Mutational analysis of a minibinder against an SRPBCC domain-containing protein

The binder covered a mostly helical surface, bordered by loops and strand residues, on an SRPBCC domain-containing protein from Gammaproteobacteria. It was a 64-residue minibinder that met this surface with two helices. All structures and effects on binding were computed rather than measured.

Target sequence: MNRFSWYKRLNMKNDDLIIRKTFNCSKRQLFDAWSKASIMAQWFFAASEKFKNSTVESNFTVNGKFSVKMYFENGTDSQITGHYKEIIRYSLIVLTWNSSIARDSLVKLNFKEISPNRTELVLVQSLFPSEESRQAHNNGWDACLANLTRFIDSVY

Starting binder sequence: PTEAELGAKLDILNSILFDTIKGIRKIAKEKGLSKEEEKKAIDAAKKVFRELKKPVYKEIGKLD

Folding the sequences together gives this model.
């Protein structure tokens, strides 16, 4: 690290990740894509040519646990786990997010219906252990939410 | 029907589509189809299965 680069916020670690994206569906449909494990399994993926499928286990209630397991063609898998901290039906989900590169990070999902068939999602992820972790999650979310757009456009 | 049962229906449809796409790719290679011809066939199969899955997503949407 260059010591003159310290003013580039090396002491400012773990800036929040913020993504705003609009989807061509109702607020309920977008919320269901996150709250219904059977639906989440259809769109949640890893951006890898070797990605095979996801499974999702979820007890969708405050303090309920969830697990997302991503399987790859070489027989390996990757897992995300957490629990729900807050749920306001069709409006807000707050959950913890444990991946191989972030322990107990926090994800906040806000759902705002702009019109009957257009809903904005605001995703905020915080409590990253490092800038590298934040950037990796940003890249993962960009790809994953692009797949959610394709899913929404193909289904609704 | 339960969410688990509806999810299983989606899994079956996805498995059949996966096998259909594999078959299309095999035929395209054997017959020397262009990449555009192959893509059109795959897209058509995806469209058919998208329509088959729509009622299942509607049923899941009723499970509030």
């Amino acid at each position: 690290m260059n010591r003159f680069s310290w003013y580039k916020r090396l002491n400012m670690k773990n800036d929040d990740l913020i993504i705003r994206k609009t989807f061509n569906c109702s607020k309920r449909q977008l919320f269901d894509a996150w709250s219904k494990a059977s639906i989440m399994a259809q769109w949640f993926f890893a951006a890898s040519e070797k990605f095979k499928n996801s499974t999702v286990e979820s007890n969708f209630t405050v303090n309920g646990k969830f697990s997302v397991k991503m399987y790859f063609e070489n027989g390996t898998d990757s897992q995300i786990t957490g629990h729900y901290k807050e749920i306001i039906r069709y409006s807000l989900i707050v959950l913890t997010w444990n991946s191989s590169i972030a322990r107990d990070s926090l994800v906040k999902l806000n759902f705002k219906e702009i019109s009957p068939n257009r809903t904005e999602l605001v995703l905020v992820q915080s409590l990253f252990p490092s800038e590298e972790s934040r950037q990796a999650h940003n890249n993962g979310w960009d790809a994953c939410l692009a797949n959610l757009t394709r899913f929404i456009d193909s289904v609704y | 029907p339960t969410e688990a049962e509806l999810g299983a229906k989606l899994d079956i449809l996805n498995s059949i589509l996966f096998d259909t796409i594999k078959g299309i790719r095999k035929i395209a290679k054997e017959k020397g189809l262009s990449k555009e011809e192959e893509k059109k066939a795959i897209d058509a199969a995806k469209k058919v299965f998208r329509e088959l899955k729509k009622p299942v997503y509607k049923e899941i949407g009723k499970l509030d």

Each trial mutated the parent sequence, meaning the best binder up to that point. The first changed R to E at position 50, in helix 2, where the arginine lay against target S154. Against the parent sequence, the variant lost heavily on predicted affinity. No reliable complex was modelled, possibly because the shorter, acidic glutamate could not replace the packing of arginine's long side chain.

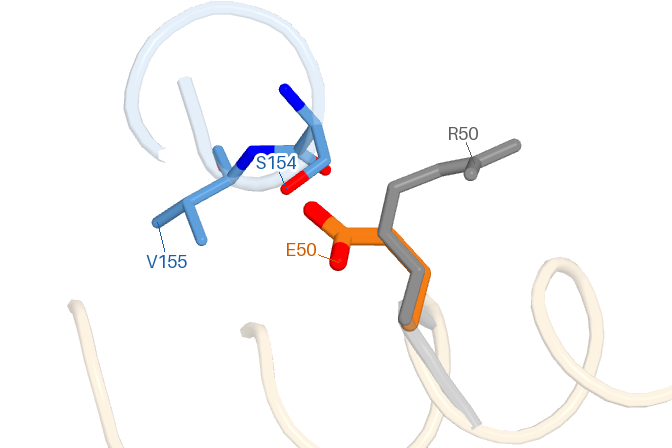
R to E at position 50, overlaid on the parent pose near target S154 and V155, with the old side chain gray, the new one orange and target residues blue. Only one of the repeated predictions is pictured each time, with dashes for its possible hydrogen bonds; the text follows the consensus of the predictions, so the two can differ.

Trial 2 combined T to I at position 20, which had no steady target contact, with Y to M at position 57, which packed against target Q42, F151 and V155. The pair improved predicted binding and was carried forward. Binder I20 stayed off the interface, M57 met target I39, F151, V155 and Y156, and binder K54 gained contact with target V155. Flexible methionine may have fitted this hydrophobic patch better than a rigid ring, although neither mutation was tested alone.

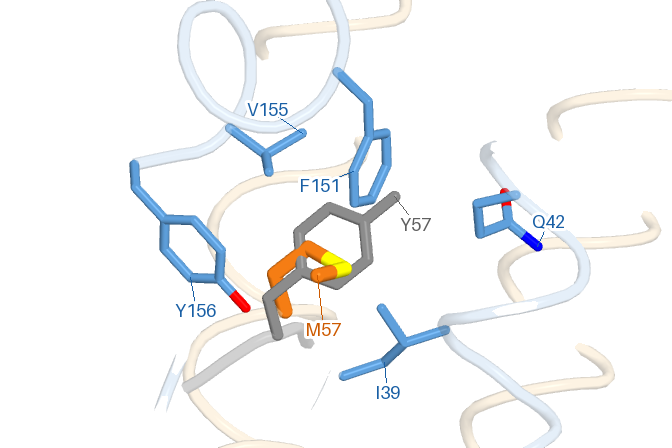
Y to M at position 57, with target I39, Q42, F151, V155 and Y156.

Trial 3 changed D to V at position 64, a terminal loop residue that grazed target R28, K36 and R89. With this mutation, predicted affinity was roughly preserved, and the parent sequence was kept. The valine only brushed target K36 and R89, suggesting that this position contributed little.

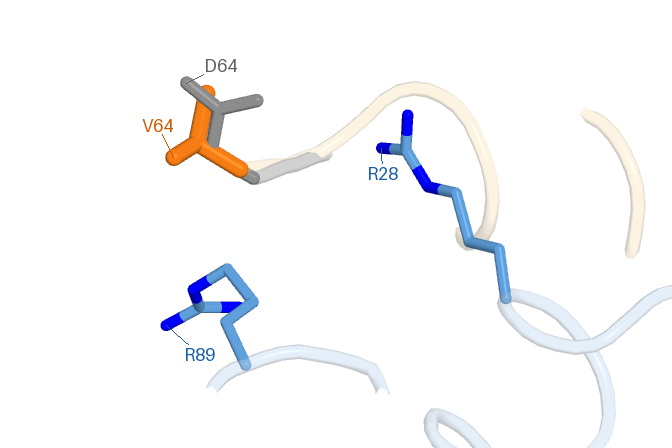
D to V at position 64, with target R28 and R89.

Trial 4 changed N to M at position 14, in helix 1, where the asparagine hydrogen-bonded to target Q42. The variant was predicted to bind less strongly than the parent sequence. Methionine rested against Q42 without that bond, and the binder shifted, so the polar pairing probably helped to position the helix.

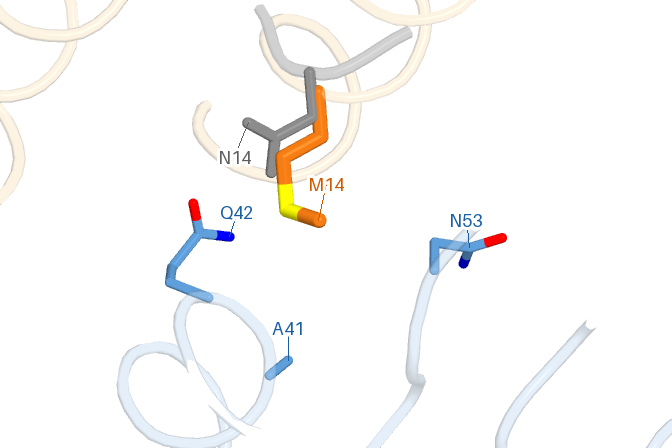
N to M at position 14, with target A41, Q42 and N53.

Trial 5 paired G to Y at position 61 with D to T at position 64. The glycine backbone hydrogen-bonded to target R28, which the aspartate only skimmed. The variant lost to the parent sequence on modelled affinity by a wide margin. The tyrosine packed against target D32, I39 and Y156 and hydrogen-bonded to Y156, while the threonine bonded to target R28. However, binder M57 lost its packing with Y156, and binder E3 and L63 lost contacts with target K36. The added ring may have displaced better interactions than it supplied.

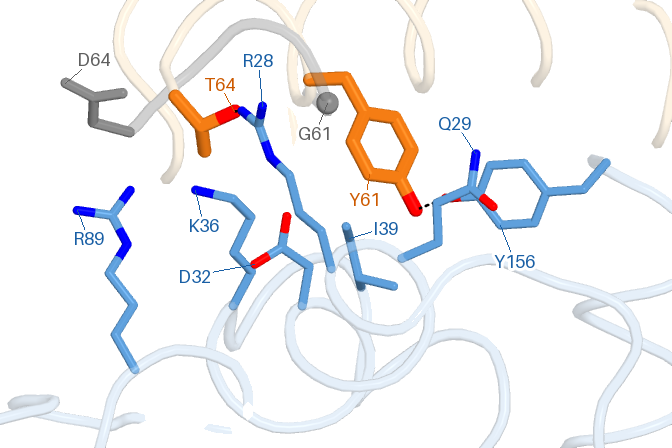
G to Y at position 61 and D to T at position 64, with target residues including R28, D32, I39 and Y156.

Trial 6 changed E to R at position 3 and D to A at the peripheral position 64. The glutamate, in helix 1, lay against target K36 and S38 and hydrogen-bonded to S38 and the backbone of A37 and S38. The pair severely impaired predicted binding, and the binder could not be placed with confidence. Arginine's side chain cannot accept hydrogen bonds from backbone amides and may have been repelled by target K36, though its effect was not isolated.

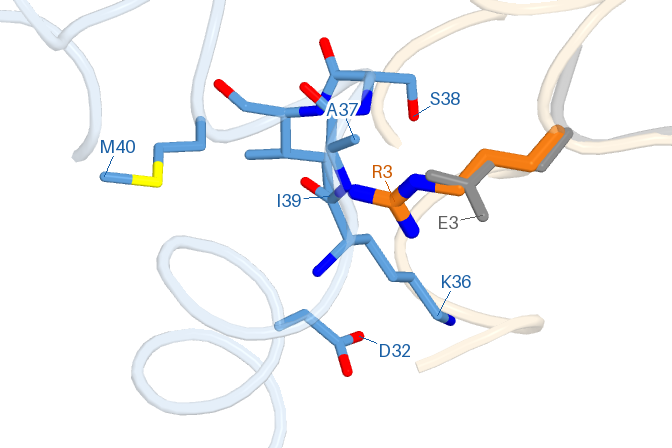
E to R at position 3, superimposed on the parent pose near target K36, A37 and S38.

Trial 7 combined R to T at position 50 with I to Q at position 60. The arginine touched target S154, while the isoleucine packed against target I39 and made a backbone hydrogen bond to target K36. With these mutations, predicted affinity fell sharply. No dependable pose emerged. A polar amide beside I39, a shorter side chain at position 50, or both could have weakened the packing.

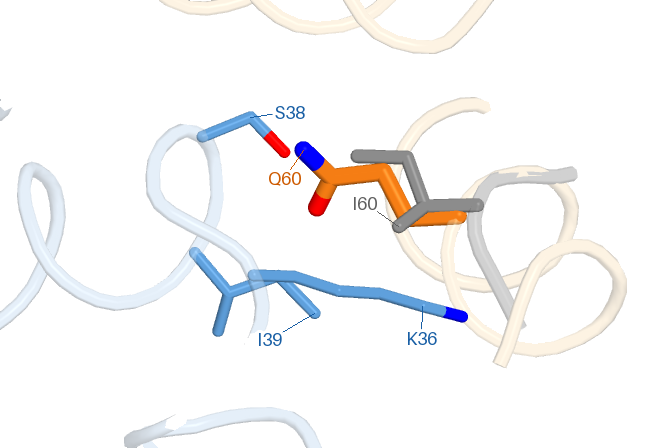
I to Q at position 60, overlaid on the parent pose near target K36, S38 and I39.

Trial 8 changed E to S at position 3, replacing the glutamate that engaged target K36, A37 and S38. The variant was expected to bind about as strongly as the parent sequence, which was retained. Serine kept a hydrogen bond to target S38. Binder R50 gained a bond to the target Y156 backbone, binder K53 replaced K54 against target V155, and the binder G61 backbone switched from target R28 to K36. A small hydrogen-bonding side chain apparently sufficed, perhaps helped by these adjustments.

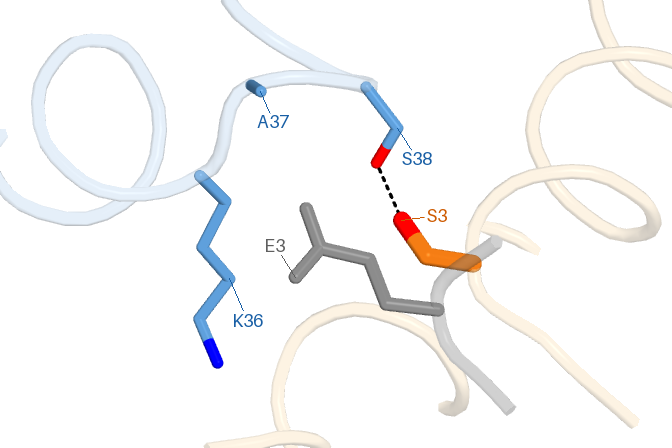
E to S at position 3, with target K36, A37 and S38.

Trial 9 changed L to E at position 10 and R to S at position 50, whose original side chains rested on target Q42 and S154, respectively. The variant fell far behind the parent sequence on predicted affinity. Its binding mode was uncertain. Both mutations removed nonpolar surface from the interface, a plausible cost that could not be apportioned between them.

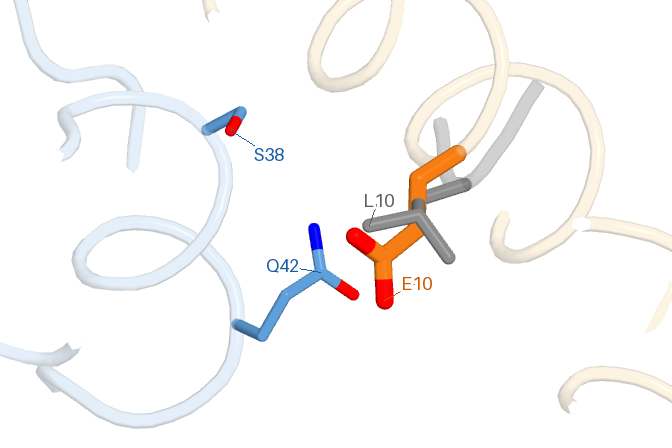
L to E at position 10, superimposed on the parent pose near target S38 and Q42.

Trial 10 paired L to Q at position 10 with M to F at position 57. The leucine touched target Q42, and the methionine lay against target I39, F151, V155 and Y156. Together the mutations greatly weakened modelled binding and left no trustworthy pose. The ring may have fitted the patch poorly, or glutamine may have been too polar to stand in for leucine.

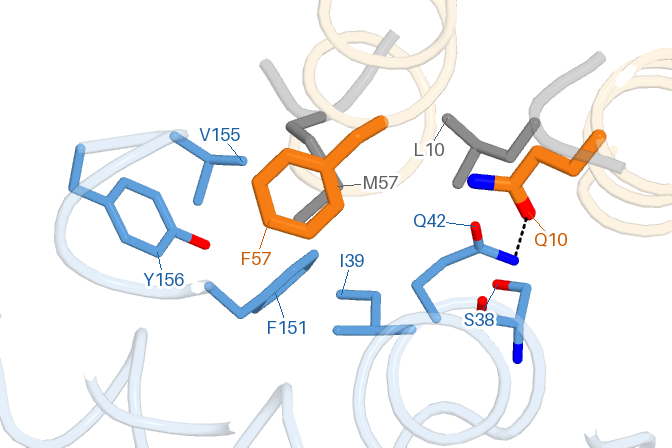
M to F at position 57 and L to Q at position 10, with target residues including I39, Q42, F151 and V155.

Trial 11 changed I to Y at position 60 and L to W at position 63. The isoleucine packed against target I39, both residues made backbone hydrogen bonds to target K36, and the leucine backbone also bonded to target R28. With both in place, computed affinity dropped steeply. Those bonds disappeared, leaving the tyrosine against target K36 and I39 and the tryptophan scarcely reaching R28. Binder E3 and R25 gained salt bridges to target K36 and E73, respectively, but E3 lost its packing with K36 and its bonds to the target backbone. The bulky rings probably disturbed the close fit that backbone hydrogen bonds require.

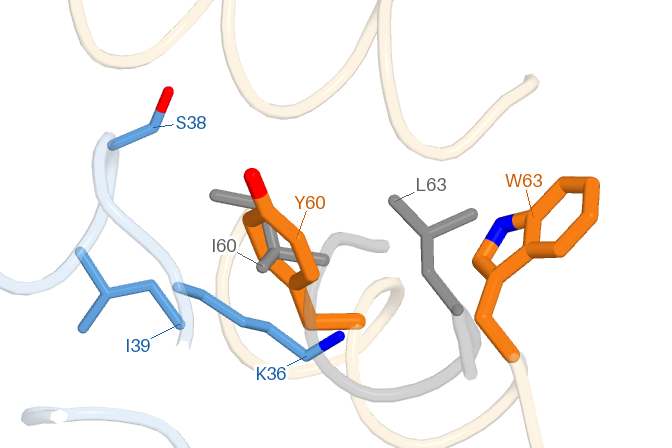
I to Y at position 60 and L to W at position 63, with target K36, S38 and I39.

Trial 12 combined A to F at position 8, which had no consistent target contact, with G to E at position 61, whose backbone bonded to target R28. The variant was predicted to bind far less strongly than the parent sequence. It could not be positioned reliably. Crowding at position 61 would fit both this result and the earlier tyrosine, and target D32 might have repelled the glutamate, but an effect of the phenylalanine could not be excluded.

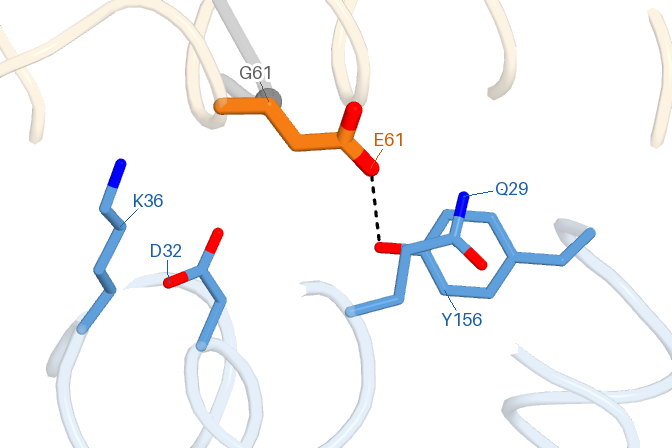
G to E at position 61, with target Q29, D32, K36 and Y156.

Trial 13 changed K to R at position 9 and F to R at position 18, both helix 1 sites without steady target contact. Against the parent sequence, the variant won on predicted affinity, and both mutations were carried forward. Binder R9 remained off the interface and R18 only brushed target K52, so the contacts did not explain the gain.

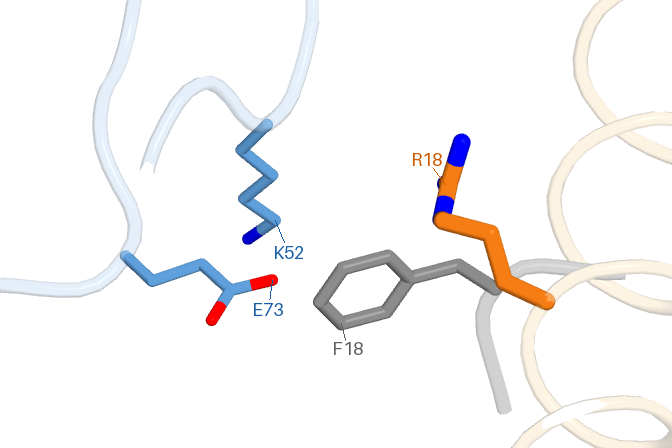
F to R at position 18, with target K52 and E73.

Trial 14 changed R to F at position 50, where the arginine lay against target S154. The mutation improved predicted binding and joined the parent sequence. Phenylalanine packed against both S154 and V155 of the target, and binder K53 gained a hydrogen bond to target Q42. Positive charge was evidently dispensable at position 50. A preference for ample nonpolar surface would also fit the losses in variants carrying glutamate, threonine or serine there.

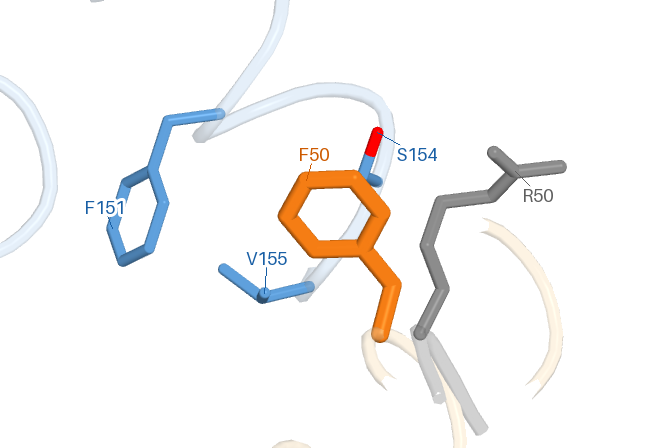
R to F at position 50, with target F151, S154 and V155.

Trial 15 paired R to Q at position 18, which grazed target K52 and N53, with I to V at position 60, which contacted target K36 and I39. With these mutations, predicted affinity declined greatly. The valine kept both partners, and the glutamine packed against target K52 and bonded to its backbone. Binder R25, F50 and K54 gained contacts with target E73, F151 and S154, respectively, while binder M57 lost target Y156. Looser packing around the methionine may have mattered, but the contacts did not readily explain so large a loss.

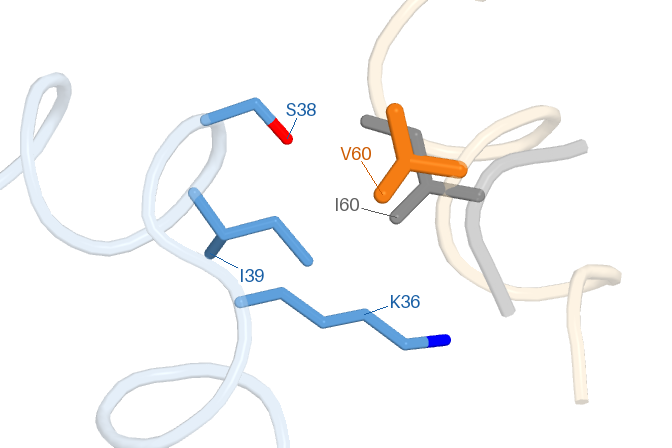
I to V at position 60, with target K36, S38 and I39.

Trial 16 changed L to H at position 10, against target Q42, and M to V at position 57, on the hydrophobic patch around target F151. The variant was expected to bind much less strongly than the parent sequence. No convincing complex was obtained. Valine is short and a poor helix former, and histidine is more polar than leucine, so either could have contributed.

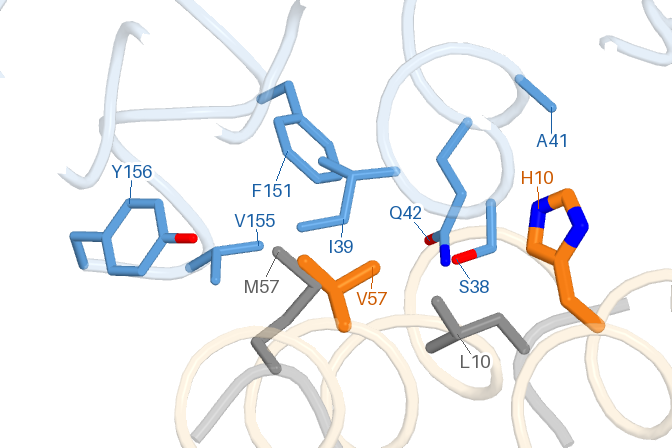
M to V at position 57 and L to H at position 10, with target residues including I39, Q42, F151 and Y156.

The best design came from trial 14 and carried T to I at position 20, Y to M at position 57, K to R at position 9, F to R at position 18 and R to F at position 50. Its interface was modelled with confidence, and its predicted binding was far better than that of the starting design.

Final binder sequence: PTEAELGARLDILNSILRDIIKGIRKIAKEKGLSKEEEKKAIDAAKKVFFELKKPVMKEIGKLD

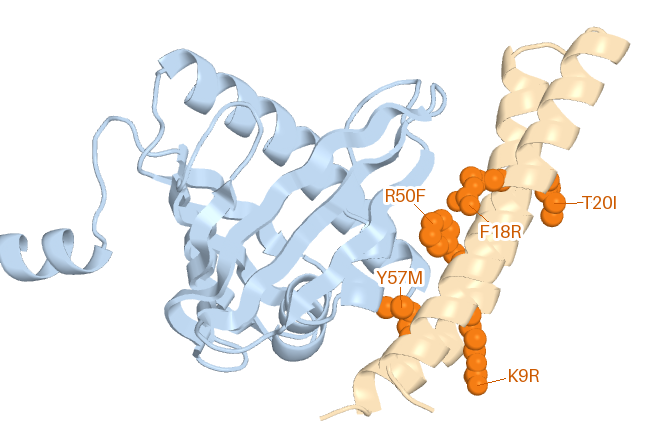
The final complex, with the target pale blue, the binder pale orange and side chains that differ from the start as orange spheres.

Overall, the predictions favored nonpolar packing from binder helix 2: phenylalanine at position 50 against target S154 and V155, flexible methionine at 57 against target I39, F151, V155 and Y156, and isoleucine at 60 against I39. On helix 1, they favored glutamate or serine at position 3 to hydrogen-bond with target S38, with leucine at 10 and asparagine at 14 meeting target Q42. The binder backbone at positions 60, 61 and 63 completed the interface by bonding to target R28 and K36.

The predictions disfavored glutamate at binder position 50 and methionine at 14. On the weaker evidence of paired mutations, they also argued against arginine at 3, polar residues at 10, small polar residues at 50, phenylalanine or valine at 57, replacing isoleucine at 60, and adding bulk at 61 or 63.